Scientist: The target is a Pseudomonadaceae protein of the LprI lysozyme inhibitor family: MKLLAILAVLALSPSTYASDYFENISGIEFSADSTEKCFNFDSLRTYNCIQHFYTESQEALERTFKRISSEVKRDNTLLTDSQEKWLAFRKSECKLRAASASAFQNPTAQGQLFFEACATELNNERVNKLNSIQLGCDSCLQ

The starting minibinder has 76 residues: QEPVFTDDEIIEVKLLLRAQKAVEAALDDGTPVDQPRYVDMDPEDAREEVNAALERVRERLEAAGEDPDESLAALQ

Where do they meet?

Colleague: The binder's first helix lies against target S43, L44, Y47 and A109 and reaches E116, while a binder loop meets target K91, K95, Q112 and F115. All structures and outcomes here are computed, with nothing measured in a lab.

Scientist: Binder D7, in that helix, touches target L44 near the like-charged D42. Is D to P at position 7 predicted to strengthen binding?

Colleague: No, it appears comparable, so the parent sequence stays. Proline still touches L44, and removing the charge seems to bring little benefit.

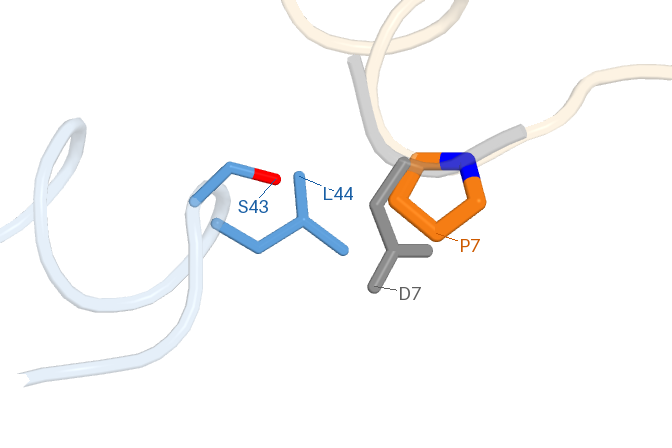
D to P at position 7, with the old side chain gray, the new one orange, and target S43 and L44 blue. Throughout, dashed lines are the polar contacts of just the one model drawn; the discussion ignores those that don't recur across predictions.

Scientist: Helix residue E12 grazes target T108 and A109. Would E to H at position 12 improve the binder?

Colleague: Probably not; it looks unchanged. Histidine finds no steady partner, suggesting a peripheral position. Elsewhere, binder D34 gains a hydrogen bond to target Y54, while binder Q35 trades its bond to target Q112 for packing.

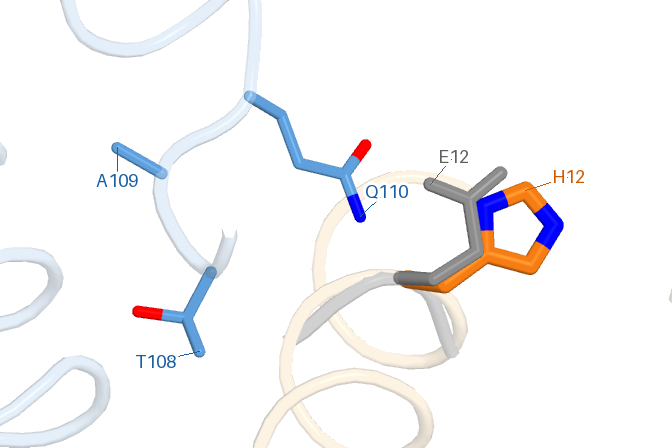
E to H at position 12, with target T108, A109 and Q110.

Scientist: The helix's I11 rests against target S43, L44, Y47 and A109. Is I to V at position 11 deleterious to predicted binding?

Colleague: No, it looks advantageous, and this candidate becomes the parent sequence. Valine keeps those contacts except A109, and binder R18 loses its hydrogen bond to Y47. A smaller hydrophobic group may fit more comfortably, though the contacts alone don't explain the gain.

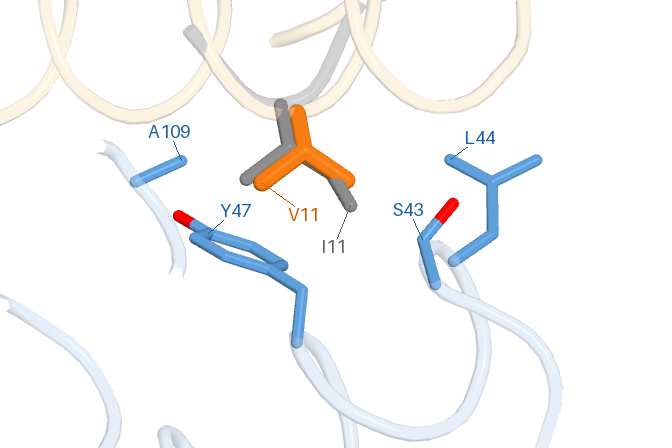
I to V at position 11, with target S43, L44, Y47 and A109.

Scientist: One turn along, L15 touches target Y47, A109 and Q112. With L to S at position 15, would the modelled complex be more or less stable?

Colleague: Far less stable. Serine retains only Q112, through a hydrogen bond. Binder R37 now touches target T108, but binder D40 loses its salt bridge to target K91. Giving up a nonpolar side chain is the likely cost.

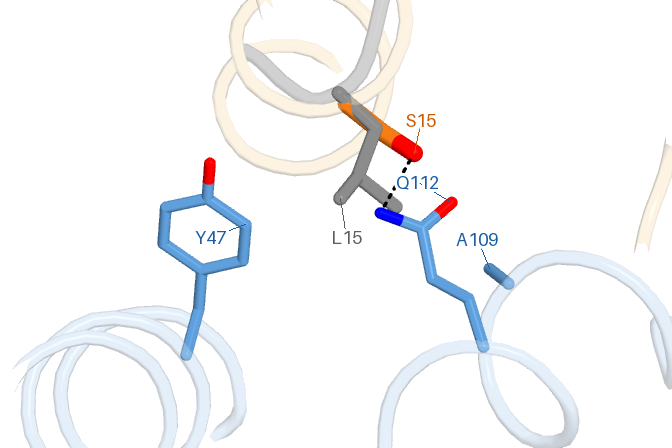
L to S at position 15, with target Y47, A109 and Q112.

Scientist: In the binder loop, D40 forms salt bridges with target K91 and K95. Suppose D to W at position 40 were present. Would the binder be poorer?

Colleague: Yes, it is predicted to be much poorer. Tryptophan leans on K95, but both bridges vanish. These lysines apparently favor a negative partner.

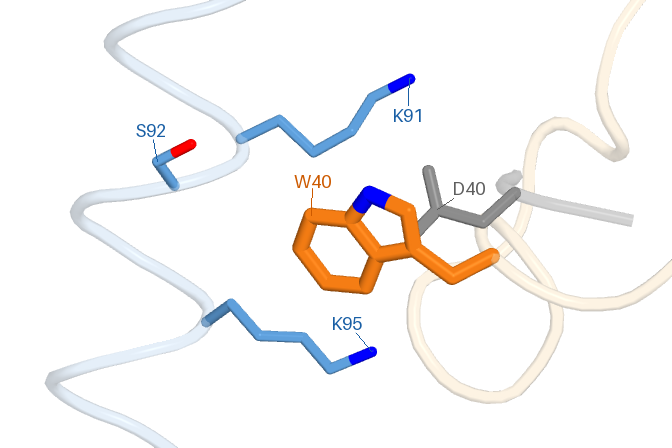
D to W at position 40, with target K91, S92 and K95.

Scientist: Next door, V39 contacts target K91. Is the candidate with V to S at position 39 predicted to bind more strongly?

Colleague: Yes, and the substitution is carried forward. Serine hydrogen-bonds to target K95, as does the backbone of binder P36. A small polar group probably suits this charged patch.

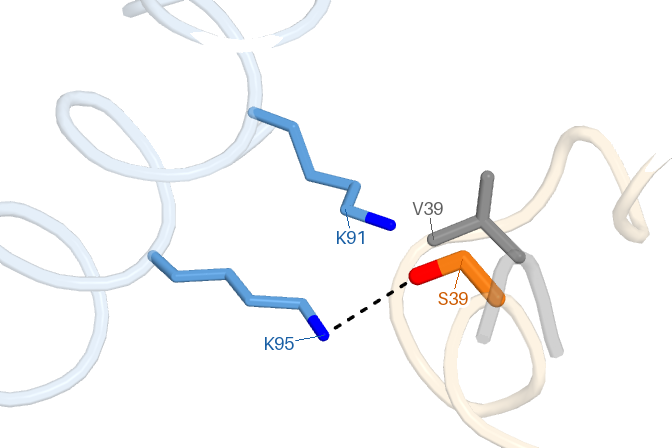
V to S at position 39, with target K91 and K95.

Scientist: Binder L15 still meets target Y47, A109 and Q112. Would L to V at position 15 help?

Colleague: Probably not; it looks level with the parent sequence, which keeps leucine. Valine touches only Q112. Given serine's result, nonpolar character seems to matter more than reach.

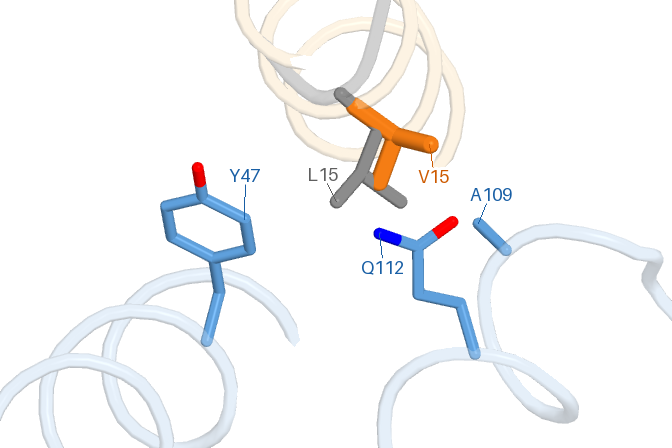
L to V at position 15, with target Y47, A109 and Q112.

Scientist: Binder E12 now just brushes target A109. Is E to M at position 12 harmful?

Colleague: No, it is predicted to be neutral. Methionine settles against A109, and binder R18 against target Y47, but this added packing apparently counts for little.

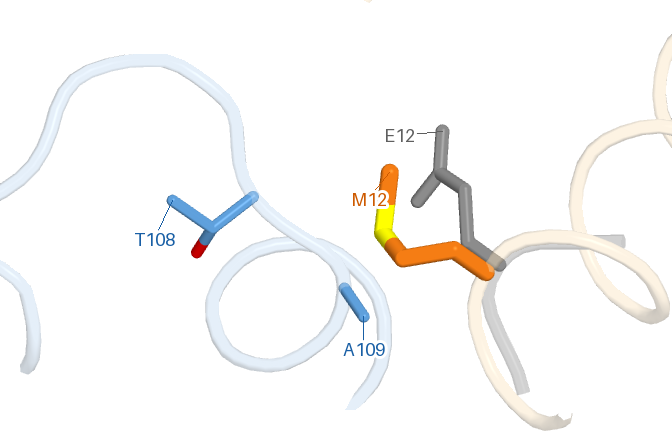
E to M at position 12, with target T108 and A109.

Scientist: On the binder helix, K14 lies against target Y47. Would K to Y at position 14 make the complex more or less stable?

Colleague: Less stable, by prediction. Tyrosine also touches Y47, while binder P36 loses its hydrogen bond to target K95. A rigid ring may fit less well than lysine's flexible chain.

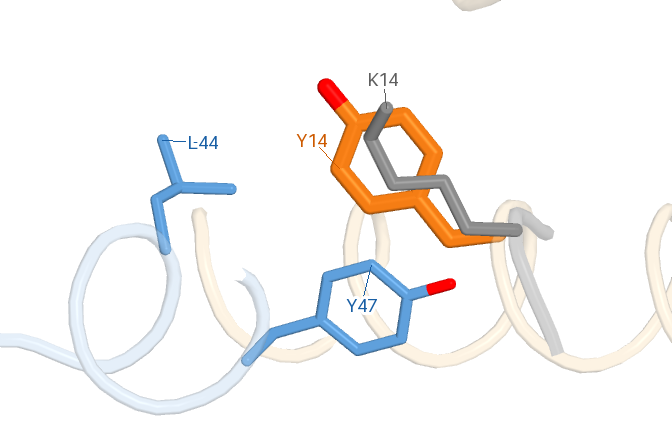
K to Y at position 14, with target L44 and Y47.

Scientist: Further along the helix, R18 hydrogen-bonds to target Q51 and forms a salt bridge with target E116. Suppose we had R to A at position 18. Would binding suffer?

Colleague: Yes, the expected loss is large. Alanine has no steady target contact, and the binder's P36 bond goes too. Arginine's length and positive charge probably anchor this part of the helix.

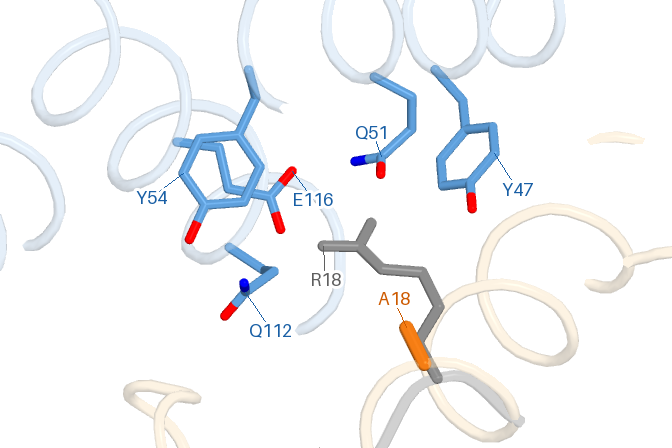
R to A at position 18, with target Y47, Q51, Y54, Q112 and E116.

Scientist: R37, in the binder loop, has no consistent target partner. Is R to T at position 37 predicted to tighten binding?

Colleague: No, it appears comparable. Threonine skims target Q112, binder Q35 switches from hydrogen bonding to packing there, and the binder's P36 bond is lost. Arginine seems dispensable in this parent sequence.

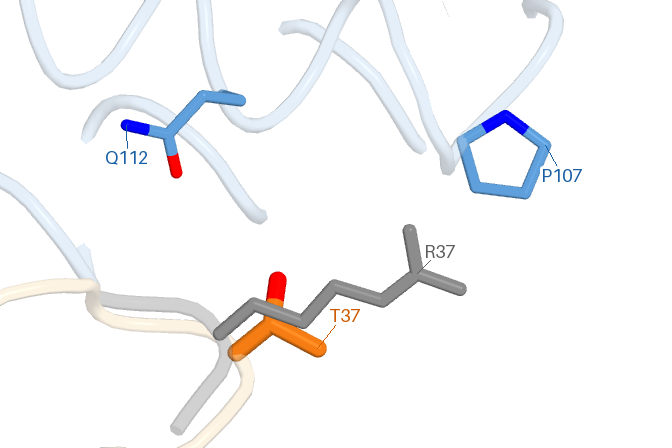
R to T at position 37, with target P107 and Q112.

Scientist: Back to binder K14, resting on target Y47. Would K to I at position 14 make a better binder?

Colleague: Probably not; it looks far worse. Isoleucine still touches Y47. The binder's P36 bond disappears, but that also happens without penalty, so the contacts don't explain the drop. Both replacements remove lysine's charge and flexibility, and either could matter.

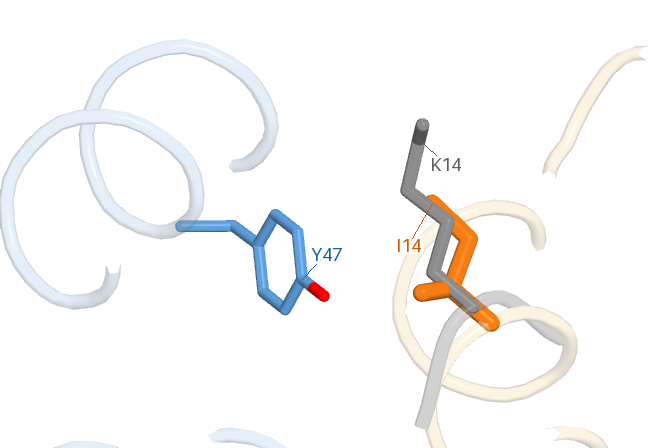
K to I at position 14, with target Y47.

Scientist: Is E to D at position 12, where the binder's glutamate grazes target A109, deleterious?

Colleague: No, the prediction is neutral. Aspartate grazes A109 too. Binder R37 picks up target P107, while binder Q35 and P36 lose their hydrogen bonds. Position 12 again seems tolerant, and glutamate stays.

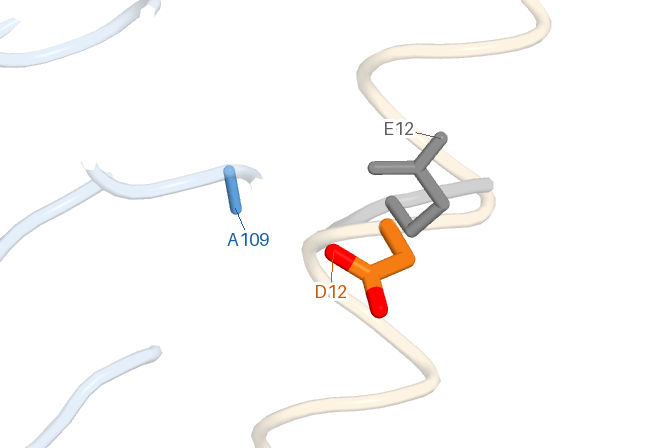
E to D at position 12, with target A109.

Scientist: Binder V11 nestles among target S43, L44 and Y47. With V to K at position 11, would the complex gain or lose stability?

Colleague: It is predicted to lose a great deal. This candidate cannot be placed reliably on the target, so its contacts are unknown. A long, charged chain probably fits poorly in this snug, largely hydrophobic spot.

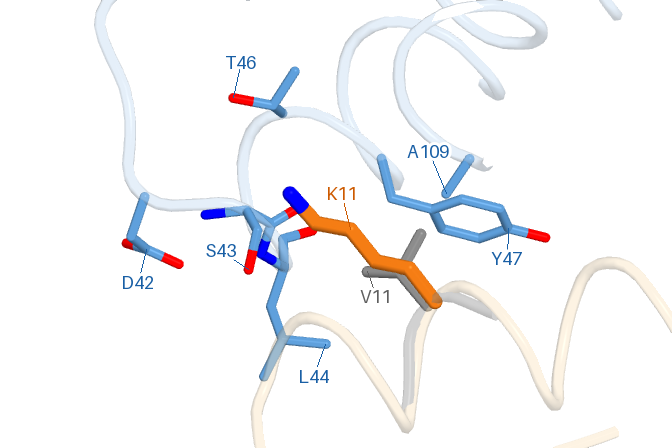
V to K at position 11, laid onto the parent sequence's pose, with target D42, S43, L44, T46, Y47 and A109.

Scientist: Binder D7 still touches target L44 near D42. Suppose D to W at position 7 were present. Would the binder be poorer?

Colleague: Yes, poorer in the prediction. Tryptophan contacts both residues, but binder I10 loses its hold on L44 and the binder's P36 bond goes. The bulky ring may disturb neighboring packing.

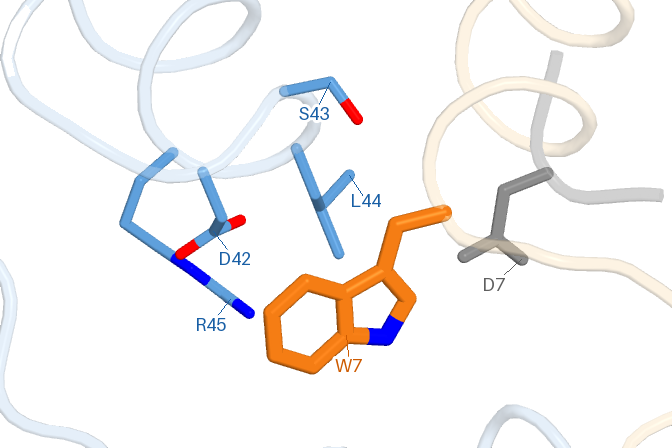
D to W at position 7, with target D42, S43, L44 and R45.

Scientist: In the binder loop, Q35 hydrogen-bonds to target Q112. Is Q to N at position 35 predicted to strengthen binding?

Colleague: Yes, it appears to, and it joins the parent sequence. The shorter asparagine only brushes Q112, and the binder's P36 bond is lost, so the contacts leave this gain unexplained.

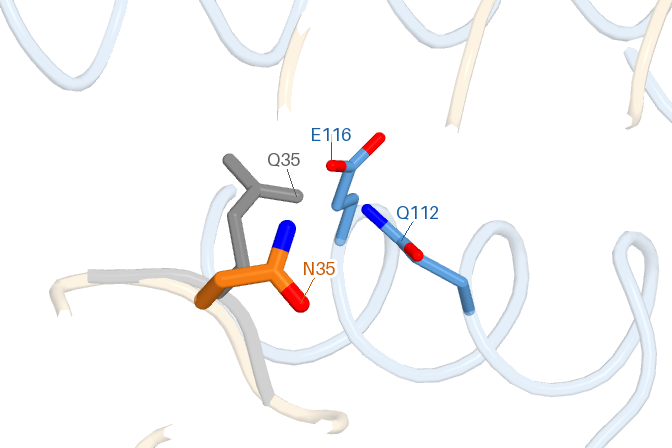
Q to N at position 35, with target Q112 and E116.

Scientist: Which candidate is best overall?

Colleague: The one carrying V11, N35 and S39, which ranks far above the start and has a confidently predicted interface: QEPVFTDDEIVEVKLLLRAQKAVEAALDDGTPVDNPRYSDMDPEDAREEVNAALERVRERLEAAGEDPDESLAALQ

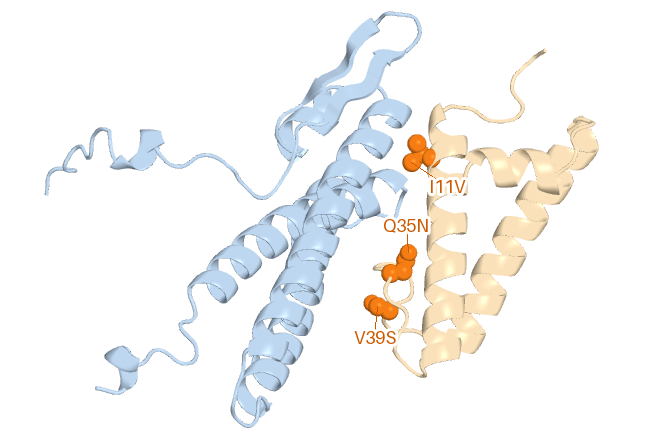
The final complex, with the target pale blue, the binder pale orange, and side chains that differ from the start as orange spheres.

Scientist: What does this target want from a binder?

Colleague: On the binder helix, the predictions favor a compact valine at 11 against target S43, L44 and Y47, and a nonpolar leucine or valine at 15. They also favor lysine at 14 beside target Y47, and arginine at 18 paired with target E116.

In the binder loop, they favor aspartate at 40 for target K91 and K95, serine at 39 bonding to K95, and asparagine over glutamine at 35. Binder positions 12 and 37 tolerate the substitutions tried, although R37 hydrogen-bonds to the backbone of target T108 in the final design.

The predictions argue against tryptophan at 7 and tyrosine at 14, and most strongly against lysine at 11, isoleucine at 14, serine at 15, and giving up the salt bridges at 18 or 40.